Scientist: The target is a DUF2605 domain-containing protein from Cyanophyceae: MAPAPSLPDPAGALLEEILVPLLQDYAESFDRGLLLLDHCPEAVMAATEQAELRLRLDEARRSLAAARALRAAAPSPMGLAMETITPWHRLVVEVWSLSARLRAVGIRP

The starting binder is a nanobody, numbered sequentially along its chain: QVQLVESGGALVQPGGSLRLSCAASGFTVSNASVRWYRQAPGKEREWVAGMLRNGLMPSYEDSVKGRFTISRDDARNTVYLQMNSLKPEDTAVYYCNVEGDDDYWGQGTQVTVSS

Folding the sequences together gives this model.
């Protein structure tokens, strides 16, 4: 199952300590965004905008899961490029904004 | 019981600076994503800045980028918003918010930017 152990790589271990919780935060935020959309009235966000955001969240969730699986299978720690992370983080900000808009009309799923 | 207390709001002139604080008790700020929102009179509460667990990936609403900085001090269990180059449109009550099983908000702190 696992490759043979090697000496700890301090840079690689630190990379894992940062990336694992970061990717978990993104996964939770994408799931949160989909939940928010399930309760989002058209008065807050038009149906076409909701459909577009849902598609982007679904794609991001799948690409994040694939990246997490690839990293879990790697024999040594691997990083992620910022061009991969940047669009995920923009979605998190969109989820934060949607959450506040829904809260303003009393929706907190 | 989670408690958030914002402080540091004041009356300042345009171009001035303020640092807002959000002191937390009942949870550890590094274990949560933290956010600042603001609400001007007659307007909806809008997101201003946020960061993920452990202070990762600070991000900002476009109109405050380069002027505001979110940070945290884990030893004091406190989140900060440093606000520079303040403008009249920054006038608002500022709230910190943490995501948990419930939404937790402080009482807000008033920032007024006026000559």
């Amino acid at each position: 199952m696992a490759p043979a152990p090697s000496l700890p790589d301090p840079a690689g271990a630190l990379l894992e300590e940062i990336l694992v919780p970061l990717l978990q935060d993104y996964a939770e935020s994408f799931d949160r965004g989909l939940l928010l959309l399930d309760h989002c009235p058209e008065a807050v966000m038009a149906a076409t905008e909701q459909a577009e955001l849902r598609l982007r969240l679904d794609e991001a969730r799948r690409s994040l899961a694939a990246a997490r699986a690839l990293r879990a299978a790697a024999p040594s720690p691997m990083g992620l490029a910022m061009e991969t992370i940047t669009p995920w983080h923009r979605l998190v900000v969109e989820v934060w904004s949607l959450s506040a808009r829904l809260r303003a009309v009393g929706i907190r799923p | 019981q989670v408690q958030l207390v914002e402080s540091g709001g004041a009356l300042v002139q345009p171009g001035g600076s303020l640092r807002l604080s959000c002191a937390a008790s009942g949870f550890t700020v590094s274990n949560a994503s933290v956010r600042w929102y603001r609400q001007a009179p007659g307007k909806e509460r809008e997101w201003v800045a946020g960061m993920l667990r452990n202070g990762l990936m600070p991000s900002y609403e476009d109109s405050v980028k380069g002027r505001f900085t979110i940070s945290r001090d884990d030893a004091r269990n406190t989140v900060y918003l440093q606000m520079n180059s303040l403008k009249p449109e920054d006038t608002a009550v500022y709230y910190c918010n943490v995501e948990g099983d419930d939404d937790y908000w402080g009482q807000g702190t008033q920032v007024t930017v006026s000559s």

Colleague: Every structure and binding outcome here is predicted, not measured.

Scientist: Take R to N at position 53, in the binder's CDR2, where arginine forms salt bridges with target D25 and E28. Does the mutant retain, exceed or fall short of the starting design's binding?

Colleague: It is predicted to fall short, so R53 stays. Asparagine only grazes target P21 and D25, probably lacking the reach and charge to pair with the acids.

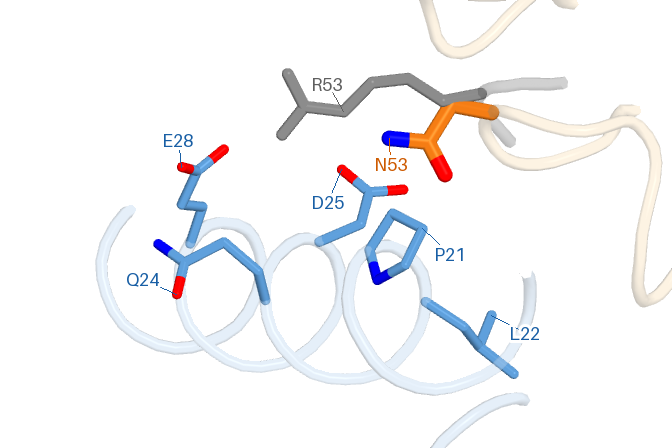
R to N at position 53 near target D25 and E28, with the old side chain gray, the new one orange and target residues blue. In every panel, a dashed line is a polar contact in that particular model; a bond that most other predictions lack is treated as absent in the text.

Scientist: What is the effect of L to A at position 56 with M to P at position 57? These CDR2 residues rest against target L22 and H89, respectively.

Colleague: Very unfavourable in the prediction, with no reliable bound arrangement. Both shed hydrophobic bulk, and proline cannot donate a backbone hydrogen bond, so either could be responsible.

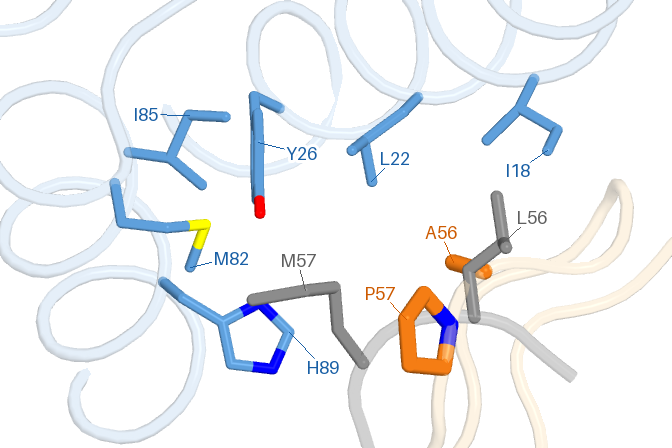
L to A at position 56 and M to P at position 57, near target L22 and H89.

Scientist: Tighter or looser after L to F at position 56, beside target L22?

Colleague: Neither, really, as modelled, so leucine stays. Phenylalanine touches target I18 as well as L22, suggesting this hydrophobic patch accepts a ring without rewarding it.

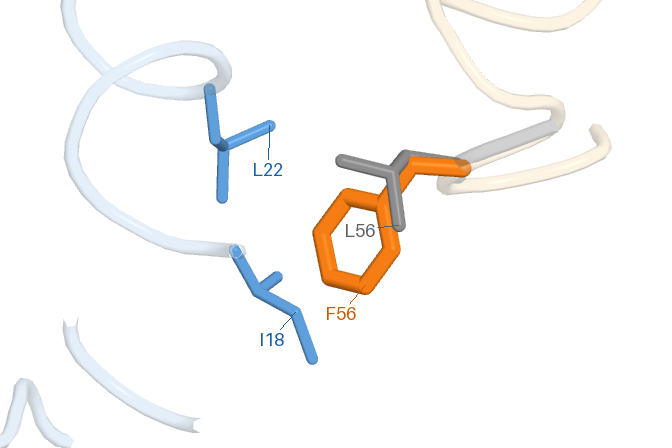
L to F at position 56, near target I18 and L22.

Scientist: Binder R35, in CDR1, lies against target W96. Does R to M at position 35 retain binding?

Colleague: It is expected to, though without a gain, so arginine stays. Methionine also lies against W96, so a long side chain may matter more here than charge.

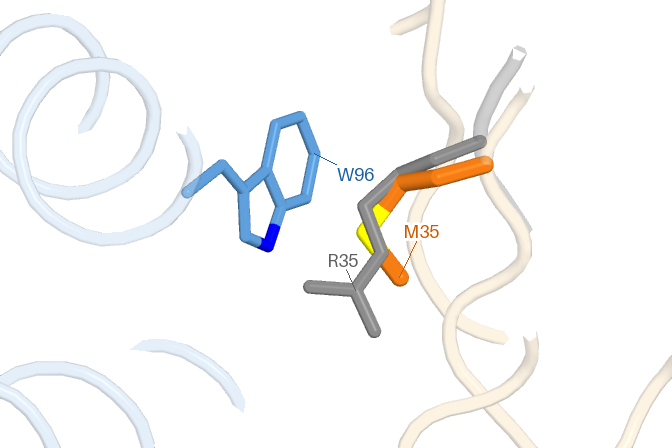
R to M at position 35, near target W96.

Scientist: Characterise L to D at position 56, M to T at position 57 and S to T at position 59. The leucine touches target L22; the other two hydrogen-bond to target H89.

Colleague: Predicted binding suffers badly, and no convincing complex emerges. Burying aspartate against a hydrophobic patch could be costly, but the threonines may contribute too.

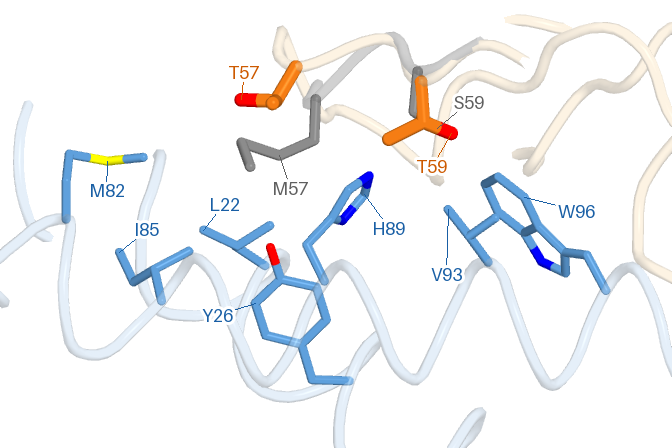
M to T at position 57 and S to T at position 59, overlaid on the earlier pose near target H89 and W96.

Scientist: Tighter or looser with N to G at position 31 and R to K at position 53? Binder N31, in CDR1, has no steady partner; R53 pairs with target D25 and E28.

Colleague: Tighter, by prediction, making this the best design so far. Glycine has no steady partner either, lysine keeps the E28 salt bridge, and binder N54 now hydrogen-bonds to target D25 and touches P21. That rearrangement may help, though neither mutation can be credited alone.

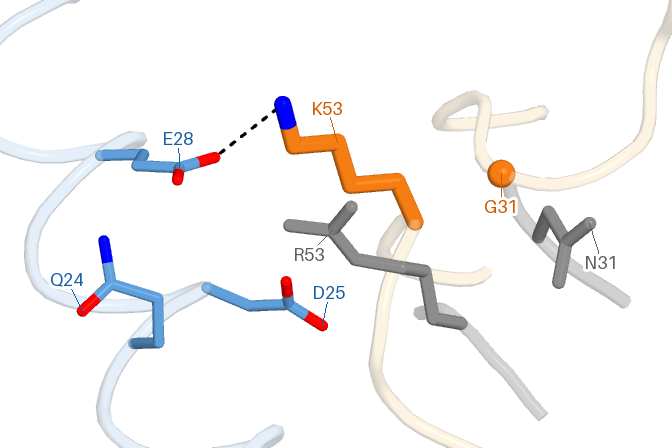
N to G at position 31 and R to K at position 53, with target D25 and E28.

Scientist: Next, L to F at position 52 and E to P at position 99. The CDR2 leucine sits against target D25, Y26 and W96; the CDR3 glutamate pairs with target R32. Does binding exceed the best design so far?

Colleague: It falls short in the prediction. Phenylalanine reaches further, to target L22, H89 and V92, but proline loses R32, and binder N54 loses its hydrogen bonds to D25. Those losses may outweigh the added packing.

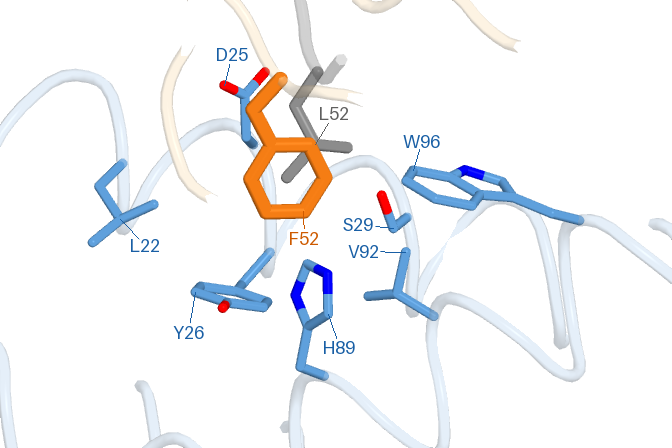
L to F at position 52, near target Y26, H89 and W96.

Scientist: What effect do R to Y at position 35 and L to P at position 56 have? The arginine meets target W96, while the leucine now just brushes target I18.

Colleague: A strongly unfavourable one, computationally, with no dependable placement on the target. Tyrosine might crowd W96, or proline might distort CDR2.

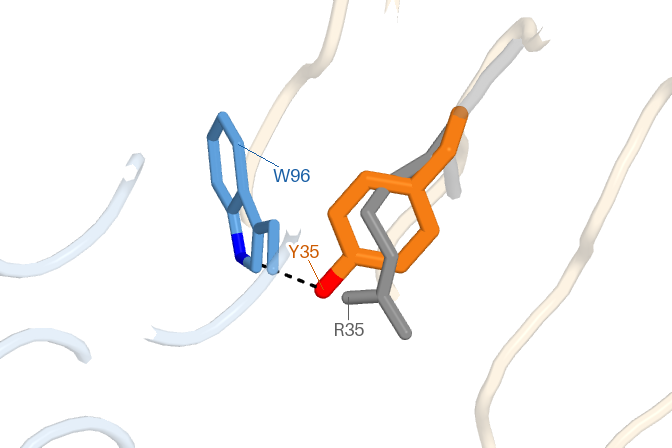
R to Y at position 35, near target W96.

Scientist: Tighter or looser after L to R at position 52 alone, against target D25, Y26 and W96?

Colleague: Much looser, as predicted, with no credible complex. Despite the nearby aspartate, this largely hydrophobic pocket probably cannot accommodate a long, charged side chain.

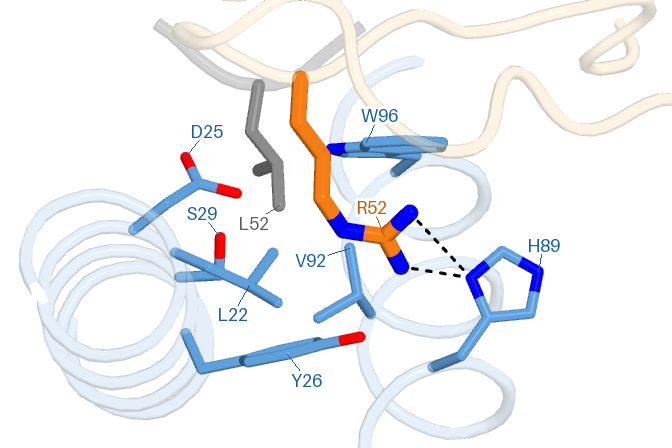
L to R at position 52, near target D25, Y26 and W96.

Scientist: Consider S to E at position 33, N to S at position 54 and E to L at position 99. Binder S33, in CDR1, grazes target W96, N54 hydrogen-bonds to target D25, and E99 pairs with target R32. How does binding compare?

Colleague: It is predicted to far exceed the best design so far, so all three carry forward. Glutamate hydrogen-bonds to W96, serine preserves the D25 bonds, and leucine lies against R32. Binder D103 takes over the R32 salt bridge, while D102 pairs with target R108. The gain plausibly reflects this wider network, with no single mutation isolated.

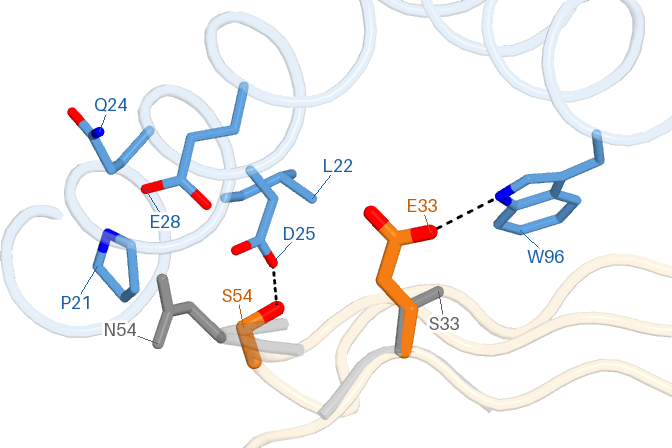
S to E at position 33 and N to S at position 54, near target W96 and D25.

Scientist: Characterise K to Y at position 53 with S to W at position 54, replacing the partners of target E28 and D25.

Colleague: Highly unfavourable, as modelled; the binder finds no reliable position. Bulky aromatics probably suit this acidic stretch poorly, removing a positive charge and a compact hydrogen-bond donor together.

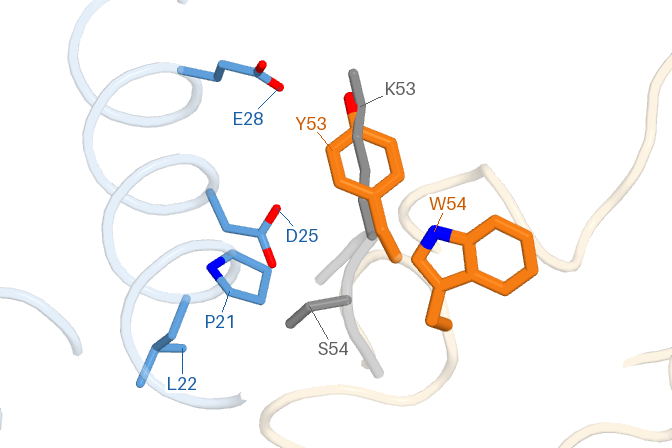
K to Y at position 53 and S to W at position 54, overlaid on the earlier pose near target D25 and E28.

Scientist: Tighter or looser with L to I at position 99 and D to N at position 102? These CDR3 residues engage target R32 and R108, respectively.

Colleague: Much looser in the prediction. Neither replacement holds a steady contact. Isoleucine branches nearer the backbone and asparagine lacks the charge, so even conservative swaps may detach this loop.

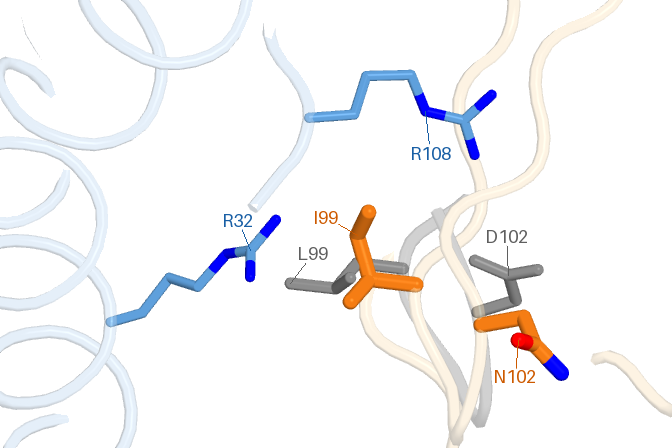
L to I at position 99 and D to N at position 102, with target R32 and R108.

Scientist: Now K to R at position 53, L to V at position 56 and D to G at position 102. The old residues meet target E28, the I18 and L22 patch, and R108, respectively. Is binding retained?

Colleague: It is predicted to stay about level, and none carries forward. Arginine and valine keep those partners, while glycine loses R108. That salt bridge therefore looks dispensable here, which points tentatively to isoleucine in the previous mutant.

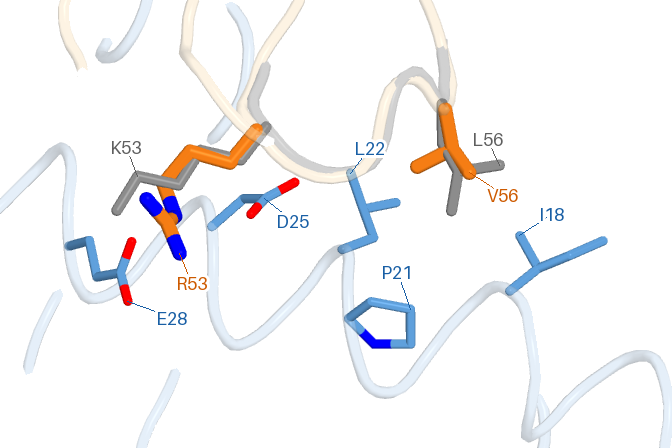
K to R at position 53 and L to V at position 56, near target E28, I18 and L22.

Scientist: What is the effect of P to T at position 58, a CDR2 residue with no steady target contact?

Colleague: Favourable: predicted binding improves, and this becomes the best design so far. Threonine only skims target H89, so direct contact hardly explains it. Removing proline may let the backbone settle differently: binder L56 shifts from target L22 to P21, and R35 hydrogen-bonds to target S99, although it also nears the like-charged R32.

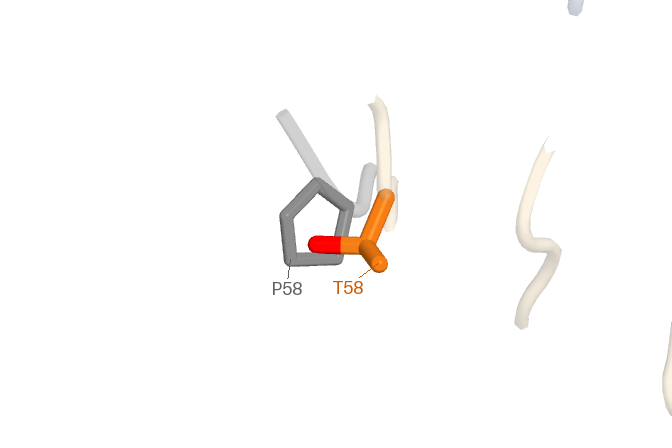
P to T at position 58, with no target residue close enough to draw.

Scientist: Tighter or looser after G to R at position 50, where CDR2 lightly touches target W96?

Colleague: Far looser, by prediction, with no trustworthy complex. Glycine probably leaves room for W96 that arginine would fill.

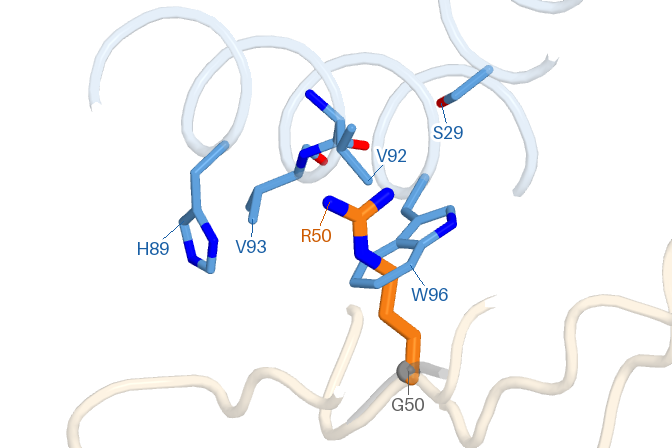
G to R at position 50, overlaid on the earlier pose near target V93 and W96.

Scientist: Take E to Y at position 33, L to R at position 52 and S to W at position 54. The first two contact target W96, and the serine bonds to target D25. Does the mutant match the best design so far?

Colleague: It is predicted to fall far short, without a convincing bound position. Arginine at 52 was enough for that earlier, so this says little about the other two.

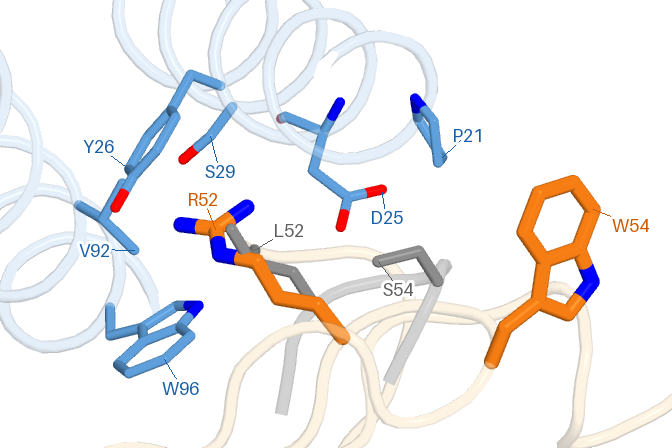
L to R at position 52 and S to W at position 54, overlaid on the earlier pose near target D25 and W96.

Scientist: Characterise M to R at position 51, L to W at position 52 and D to W at position 102. The CDR2 methionine grazes target W96, the leucine sits among target D25, Y26, V92 and W96, and the aspartate pairs with target R108.

Colleague: Computed binding suffers greatly. Binder R51 and W102 find no steady partner. W52 adds target H89, while binder M57 stops packing against it, so crowding is possible, though the cause isn't isolated.

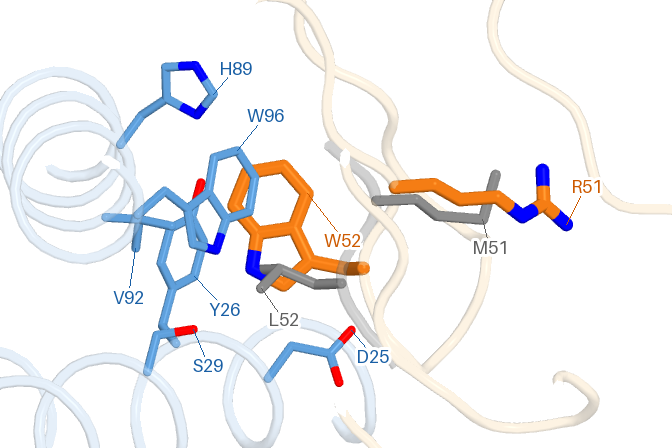
M to R at position 51 and L to W at position 52, near target H89 and W96.

Scientist: Tighter or looser with M to S at position 57, S to N at position 59 and L to Y at position 99? Methionine covers target H89, V92 and W96, serine hydrogen-bonds to H89, and leucine meets target R32.

Colleague: Looser, as modelled. Asparagine keeps the H89 bond and tyrosine still meets R32, but serine at 57 makes only glancing contacts. Lost methionine packing is the likeliest cause.

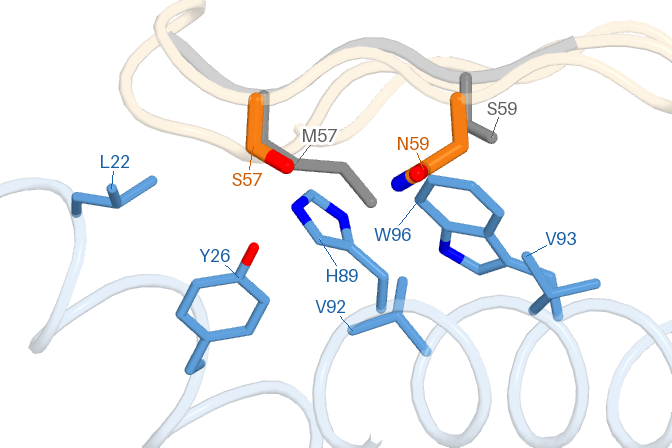
M to S at position 57 and S to N at position 59, near target H89, V92 and W96.

Scientist: How does binding compare after R to S at position 35 and S to D at position 54? The arginine engages target W96 and S99; the serine bonds to target D25.

Colleague: It is expected to fall far short. Binder S35 loses steady contact, and D54 keeps a backbone bond to D25 but brings like charges together. Both probably cost something.

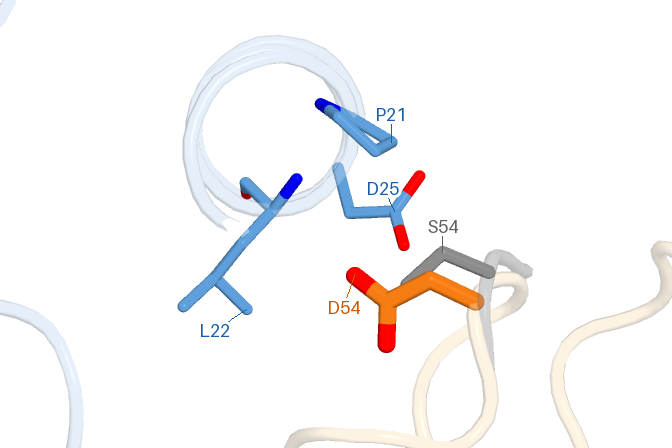
S to D at position 54, near target P21, L22 and D25.

Scientist: Which design is best overall?

Colleague: The one carrying G31, E33, K53, S54, T58 and L99, predicted to bind far better than the start: QVQLVESGGALVQPGGSLRLSCAASGFTVSGAEVRWYRQAPGKEREWVAGMLKSGLMTSYEDSVKGRFTISRDDARNTVYLQMNSLKPEDTAVYYCNVLGDDDYWGQGTQVTVSS

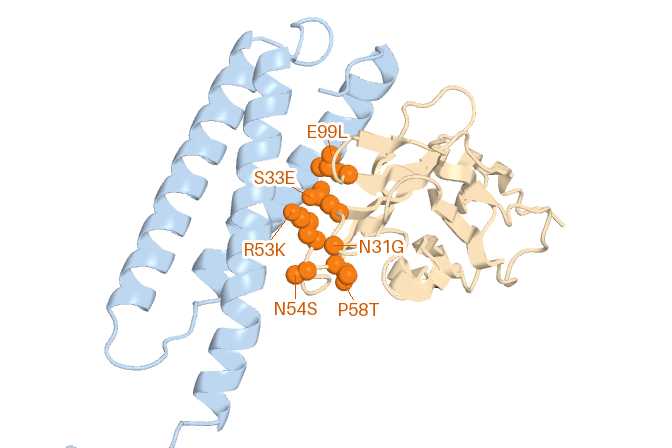
The final complex, with the target pale blue, the binder pale orange and side chains that differ from the start as orange spheres.

Scientist: What does this target want from a binder?

Colleague: The predictions favor enclosing target W96 with binder E33, a long side chain at 35, framework Y37 and W47, L52 and M57, with glycine leaving room at 50. They favor a positive residue at 53 for target E28, a small neutral hydrogen-bond donor at 54 for D25, a hydrophobic residue at 56 near I18, and threonine over proline at 58. Binder S59 bonds to target H89, while L99 and D103 hold target R32.

They disfavor arginine at 50 or 52 and asparagine at 53. Less certainly, since these came in combinations, they argue against aromatics at 52 to 54, aspartate at 54 or 56, proline at 56 or 57, shortening 35 or 57, and isoleucine at 99.